# Designing a minibinder for a Sulfobacillus acyl-CoA thioester hydrolase

The starting design is an 81-residue minibinder that meets its target, an acyl-CoA thioester hydrolase from Sulfobacillus, mainly through one strand and one helix. Every structure and outcome here comes from a model, and none has been checked at the bench.

Target sequence (possibly a single domain of the enzyme): MLIWRTQVRWAECDVAGIIYHAHLFDWFSESRIQWLMAHDLDYYKILRPRGIELLVRHAEAQFFHAMHPGDLVAVDVELTGLSPTRARFTYRVLRDDITQQETSRGMTEHIFVQQGHASRVDRHNPDLFARFQAAYSQSQ

Starting binder: GDALLRALEALLAELSGNGAIPRRDALRVFKKLSLFAQGFLEGDVYEVRVTLDSLSDDDADADEQRFRPSAEVRRRSPSSR

Predicted starting complex, target first:
Amino acid sequence: MLIWRTQVRWAECDVAGIIYHAHLFDWFSESRIQWLMAHDLDYYKILRPRGIELLVRHAEAQFFHAMHPGDLVAVDVELTGLSPTRARFTYRVLRDDITQQETSRGMTEHIFVQQGHASRVDRHNPDLFARFQAAYSQSQ
Amino acid sequence: GDALLRALEALLAELSGNGAIPRRDALRVFKKLSLFAQGFLEGDVYEVRVTLDSLSDDDADADEQRFRPSAEVRRRSPSSR
């Protein structure tokens, strides 16, 4: 679990002052990158140099409440599924205030790819899979 | 209501032809469907779900992967408003 914080920017909103919801997927992606870095799975320094990618197989977003310029936001990202071939992340977008109102929710499921091919990460990168397993065990 | 649902169905048809789309277009389509939520969330009457699913086997080459986009709009429960 990792809390990634941001503030809704005016440039991210339509003329009515409502965030363009397409930006939430970028928040999901950014929070996932930060999650990886925090768990010694840094995308740029560790995964990419080994030729490892997390290739999206499923993406989902649910939108419950509009957000407006200046709103303080917390994205709670968590690894909620893990196998030798897949990782699943969930995202909860919360108002960063006393209400903690959930404004949106997301999920992405990925396969592990190495050198352009689906890969069993437990077999080919057992040290990295152990880090994923440790993080997954802590989330449950 | 019904007019918003028909607009959503028309957008899905425009973006995907109601079929599979290649990986290179998947994120763009997902983001465009997410923008559609702008019209539904005013007034806290509706909630919106947008989904992107791969239709390909995991061992297929990434460039050959195909996706099915979808979206769902539901009226919120009065007790959750």

The binder's first strand runs alongside a target strand, with backbone hydrogen bonds from binder V48, V50, L52 and S54 to target F63, A61, A59 and R57, respectively. Its second helix covers a largely aromatic patch that includes target Y20, H21, F25 and F63. Salt bridges join binder K31 to target D26, binder R49 to target E60, and binder D58 to target R57 and R86.

Mutations always refer to the binder. Each variant is built on and compared with the reference, the top-ranked design up to that point.

## 1. A37Q

What does A37Q, in the second helix, do to the design?

Prediction: It ranks worse. Binder A37 sits against target H21 and F63, whereas glutamine keeps only F63. Binder S34 also loses both of those residues, and binder K31 loses target A22. The longer side chain probably crowds a spot where the helix lies close to the target.

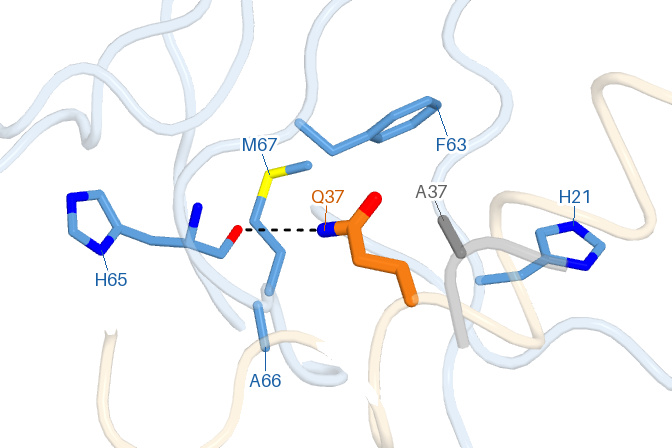
A37Q near target H21, F63 and H65, with the old side chain in gray, the new one in orange and target residues in blue. The close-ups each come from a single predicted structure, whose polar contacts are dashed; the text goes by what most predictions agree on, which may be fewer bonds.

## 2. L52T

How does L52T, in the first strand, fare?

Prediction: It is strongly disfavored by the calculation. Binder L52 makes a backbone hydrogen bond with target A59, but with threonine the model cannot place the binder reliably. Threonine could make the same bond, so the contacts do not explain the result. The larger, nonpolar leucine may support the binder's own fold.

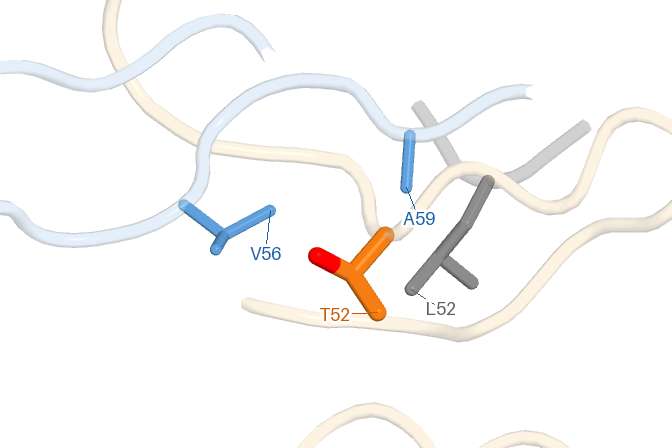
L52T laid onto the reference pose, beside target V56 and A59.

## 3. A37H

What happens with a ring in the second helix, as in A37H?

Prediction: The variant underperforms in silico. Like glutamine, histidine keeps alanine's contact with target F63 but gives up H21, and binder K31 again loses target A22. Two chemically different replacements behave alike, which suggests that there is little room here.

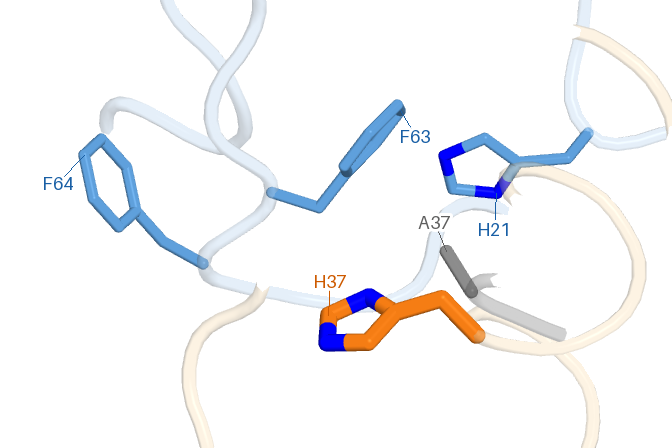
A37H with target H21, F63 and F64.

## 4. G39R

What follows from G39R, a little further along that helix?

Prediction: Predicted binding is stronger, and G39R is carried forward. Neither glycine nor arginine makes a lasting contact with the target. Elsewhere, binder A62 gains a contact with target L55, while binder Q38 loses its hydrogen bond to target H21. These shifts offer no clear explanation. One possibility is a steadier helix, since arginine favors helical structure much more than glycine does.

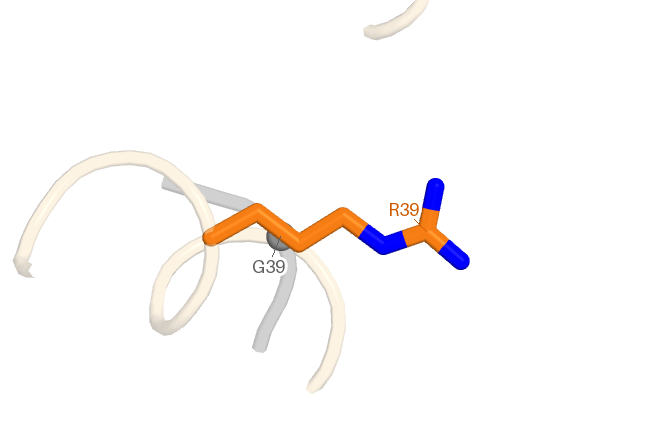
G39R, with no target residue near enough to be drawn.

## 5. F67Q

How does the design respond to F67Q, in the second strand?

Prediction: It ranks far worse. Binder F67 only grazes target V56 and R57, yet the glutamine variant has no dependable bound arrangement. Such light contact hardly accounts for so large an effect. The aromatic ring may instead hold together the part of the binder that faces these residues.

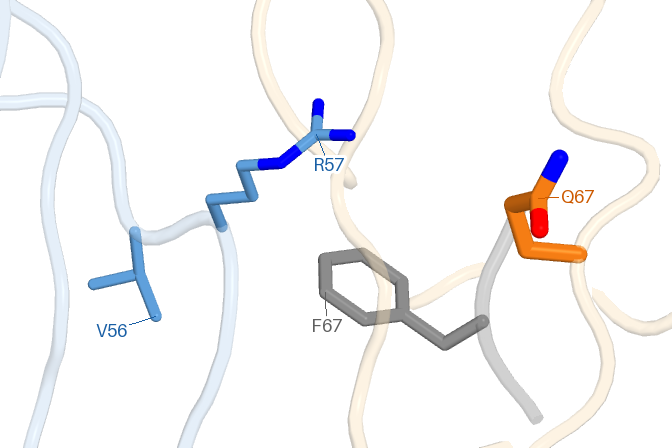
F67Q beside target V56 and R57.

## 6. T51R

What does the calculation make of T51R, in the first strand?

Prediction: The variant is favored and becomes the reference, now carrying G39R+T51R. Binder T51 only brushes target H58, A59 and E60. Arginine lies against E60 and forms a salt bridge with it, so its reach and positive charge are likely sources of the gain.

Other contacts rearrange too. Binder F30, D53 and F67 gain contacts with target E60, H58 and R57, respectively, while binder K31, Q38 and A62 lose theirs with target A22, I18 and L55.

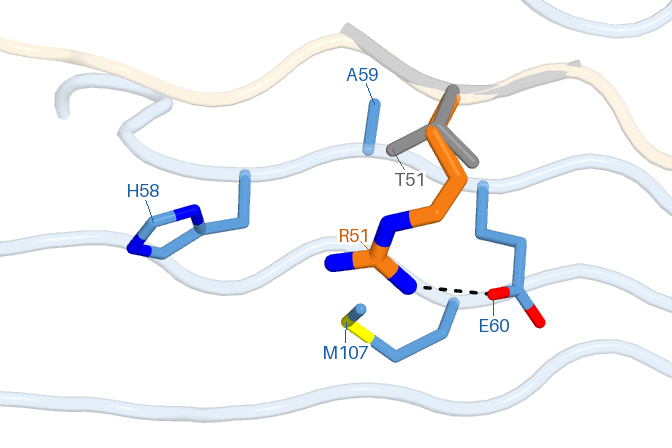
T51R with target H58, A59, E60 and M107.

## 7. E47N

What is the effect of E47N, in the same strand?

Prediction: It is predicted to be very harmful. Binder E47 rests against target F64, and with asparagine the model finds no convincing way to dock the binder. Asparagine is shorter, uncharged and generally less suited to strands. Any of these differences could matter, and the contacts cannot separate them.

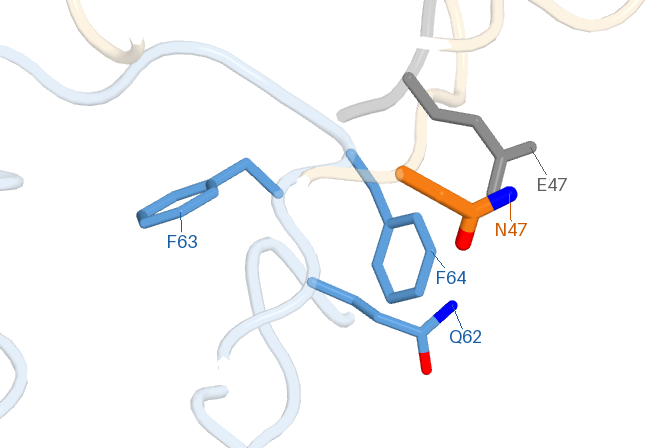
E47N laid onto the reference pose, near target Q62, F63 and F64.

## 8. R49T

How does R49T, two positions along, compare with the reference?

Prediction: It ranks about the same and is not kept. Threonine preserves arginine's contacts with target E60 and Q62 but cannot form its salt bridge to E60. Binder Q38 regains target I18. The bridge appears dispensable, perhaps because binder R51 now also pairs with target E60 and threonine suits a strand well.

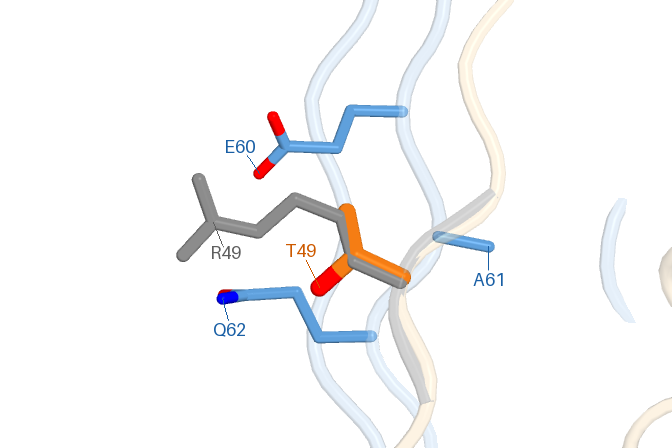
R49T opposite target E60, A61 and Q62.

## 9. Q38S

What comes of a shorter side chain in the second helix, with Q38S?

Prediction: The mutation is predicted to be harmless, though no improvement, so glutamine stays. In the reference, binder Q38 touches target I19 and H21, and serine reaches only H21. Glutamine's partners have already shifted between variants, which suggests that it is not a firm anchor.

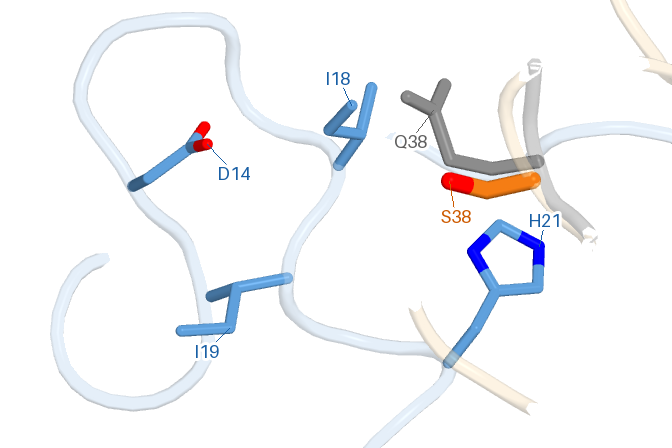
Q38S with target D14, I18, I19 and H21.

## 10. S80H

What about S80H, in the binder's C-terminal tail?

Prediction: Predicted binding is essentially unchanged, and the reference stands. Neither serine nor histidine engages the target consistently. Binder Q38 picks up target Y20 without evident benefit. A neutral result is reasonable for a position away from the interface.

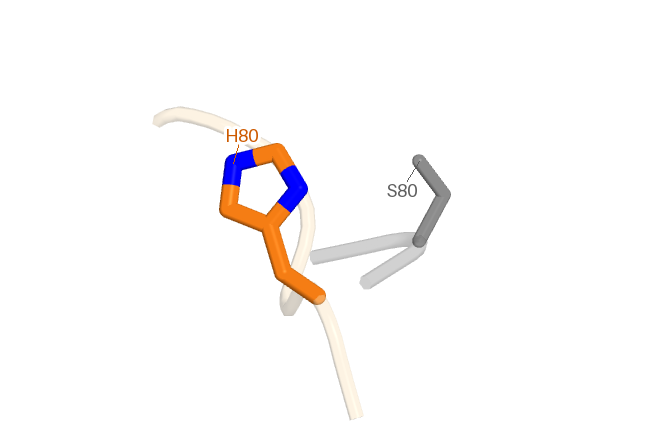
S80H, with no target residue within drawing range.

## 11. R49P

How does the first strand respond to R49P?

Prediction: The variant badly underperforms in silico. Arginine contacts target Q62 and forms a salt bridge with E60, whereas the proline variant cannot be positioned with any certainty. Threonine lost that bridge at no apparent cost, so the backbone is the likelier cause. Proline lacks an amide hydrogen and restricts the chain, and here it falls between binder V48 and V50, which both pair with the target strand.

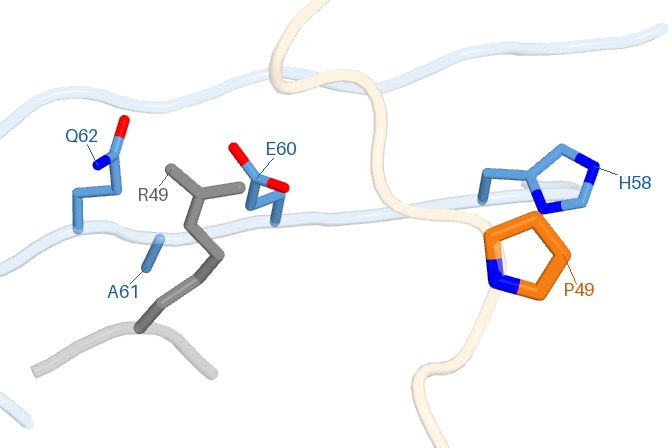
R49P laid onto the reference pose, with target H58, E60, A61 and Q62.

## 12. L41F

Where does L41F, at the end of the second helix, leave the design?

Prediction: Predicted binding is much weaker. In the reference, binder L41 nestles against target F63, H65 and A66. Phenylalanine keeps H65 and reaches F64 but loses F63 and A66. Binder Q38 gains target F63, while binder E42 loses a hydrogen bond to target H68. The rigid ring seems too bulky for the space that leucine fills.

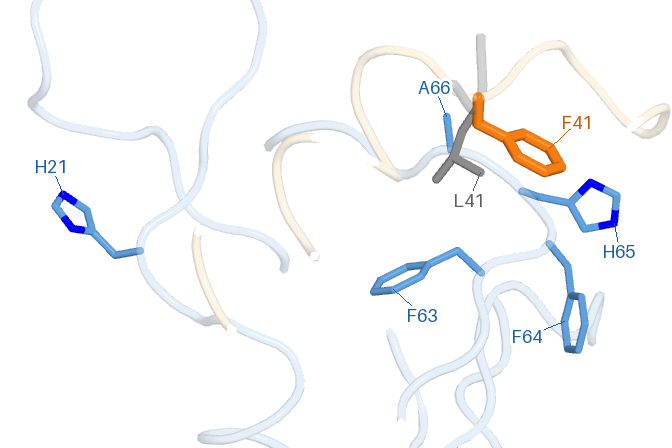
L41F among target F63, F64, H65 and A66.

## 13. L41T

And what does L41T do at the same position?

Prediction: It ranks level with the reference, so leucine remains. Threonine keeps target F63, H65 and A66, adds F64 and hydrogen-bonds to the backbone of A66. Binder Q38 gains target F63, but binder V48 and V50 no longer rest against it, so gains and losses may cancel. Taken with L41F, this suggests that fit matters more here than hydrophobicity.

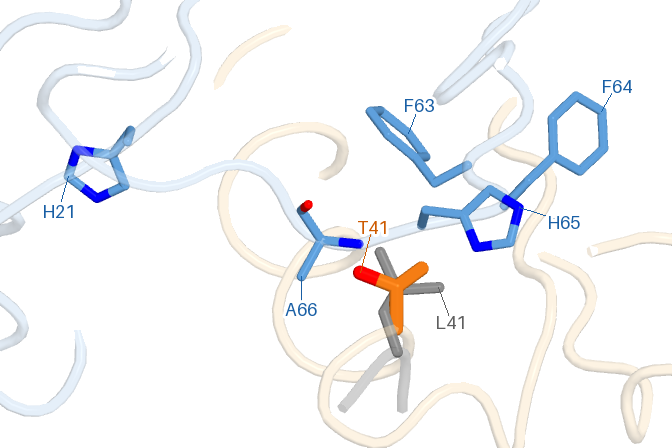
L41T among target F63, F64, H65 and A66.

## 14. F30M

How does F30M, earlier in the second helix, turn out?

Prediction: The calculation neither favors nor disfavors it, and it is not adopted. Binder F30 spans target F25, A59, E60 and A61, while methionine touches only F25. Binder L27 loses target F25, but binder V50 gains both F25 and A61. Neighboring nonpolar side chains appear able to share the job of covering this patch.

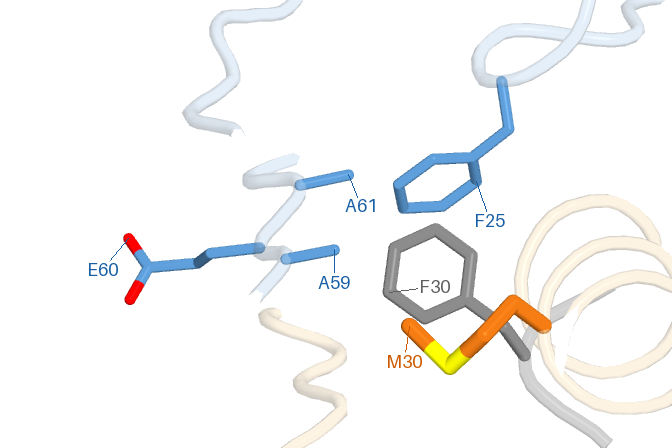
F30M with target F25, A59, E60 and A61.

## 15. R51E

What happens when R51E reverses a charge in the first strand?

Prediction: The variant is disfavored. Arginine's contact and salt bridge with target E60 disappear, and glutamate lies against target H58 instead. Binder A62 and Q65 gain contacts with target L55, which do not make up the difference. Arginine has now outranked both threonine and glutamate, supporting the inference that target E60 prefers a positive partner here.

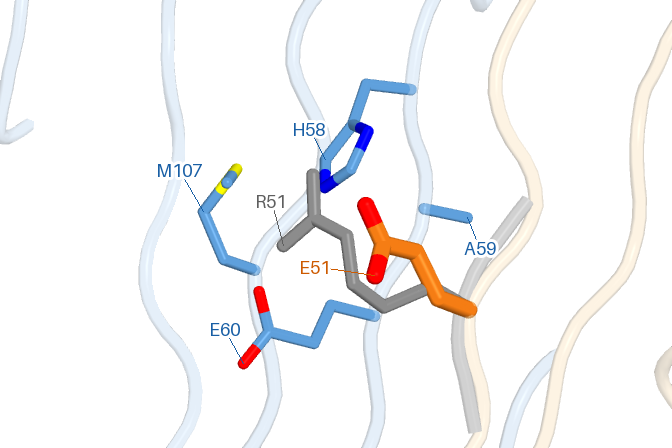
R51E with target H58, A59, E60 and M107.

## 16. A62V

What does A62V, in the loop between the first and second strands, bring?

Prediction: It outperforms the reference in silico and joins G39R+T51R. Binder A62 has no consistent target contact in the reference, while valine rests against target L55. Binder Q38 also gains target F63. Alanine reached target L55 only in some variants, so the larger nonpolar side chain plausibly secures a marginal contact.

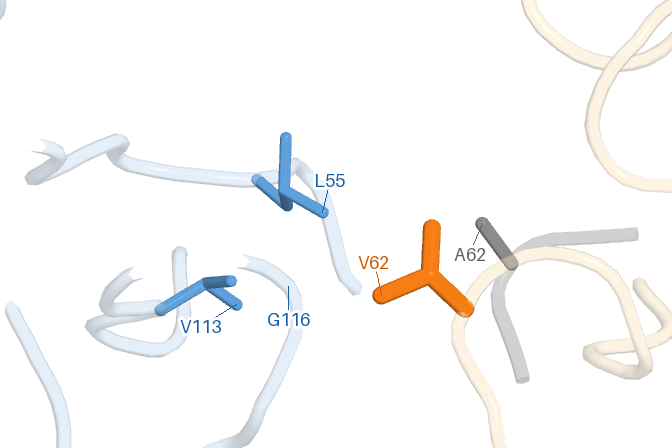
A62V near target L55, V113 and G116.

## 17. V48Y

How does V48Y, in the first strand, affect the design?

Prediction: It ranks far worse and is not kept. Tyrosine retains both of valine's interactions with target F63, the backbone hydrogen bond and the nonpolar contact, but the binder shifts on the target. Binder F30 loses target A59 and E60, binder K31 trades target F25 for A22, and binder S34 and Q38 gain target H21. The large ring probably forces the binder to reseat less favorably.

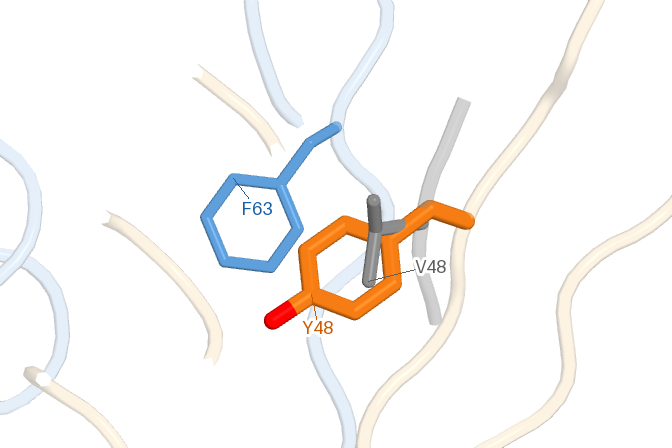
V48Y beside target F63.

## The resulting design and what the target wants

The best design is G39R+T51R+A62V. It ranks far better than the starting design, and its interface is predicted with confidence.

Final binder: GDALLRALEALLAELSGNGAIPRRDALRVFKKLSLFAQRFLEGDVYEVRVRLDSLSDDDADVDEQRFRPSAEVRRRSPSSR

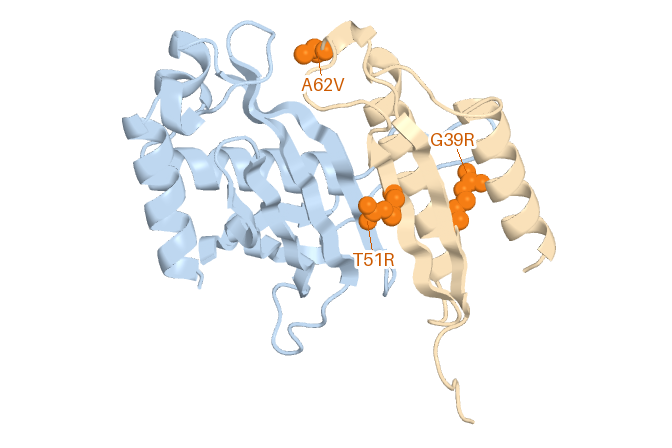
The whole final complex, with the target in pale blue, the binder in pale orange and the side chains that differ from the start as orange spheres.

The predictions favor a binder that pairs its backbone with the target strand from R57 to F63, using binder positions 48, 50, 52 and 54. Along this strand they prefer glutamate to asparagine at 47, compact valine to tyrosine at 48, and leucine to threonine at 52. Position 49 accepts arginine or threonine, but proline should be avoided. At 51, a long positive side chain facing target E60 is favored over a short or acidic one.

On the helix, the calculation favors modest side chains around target F63: alanine at binder position 37, and leucine or threonine at 41. Extra bulk at either is disfavored. Binder position 30 can meet target F25 with phenylalanine or methionine, and 38 tolerates glutamine or serine. Binder D58 keeps its salt bridges to target R57 and R86, though no variant tests their worth.

At the margins, the predictions favor nonpolar valine at binder position 62, against target L55. They also favor arginine over glycine at 39 and phenylalanine over glutamine at 67, possibly because these residues help the binder hold the shape it presents to the target.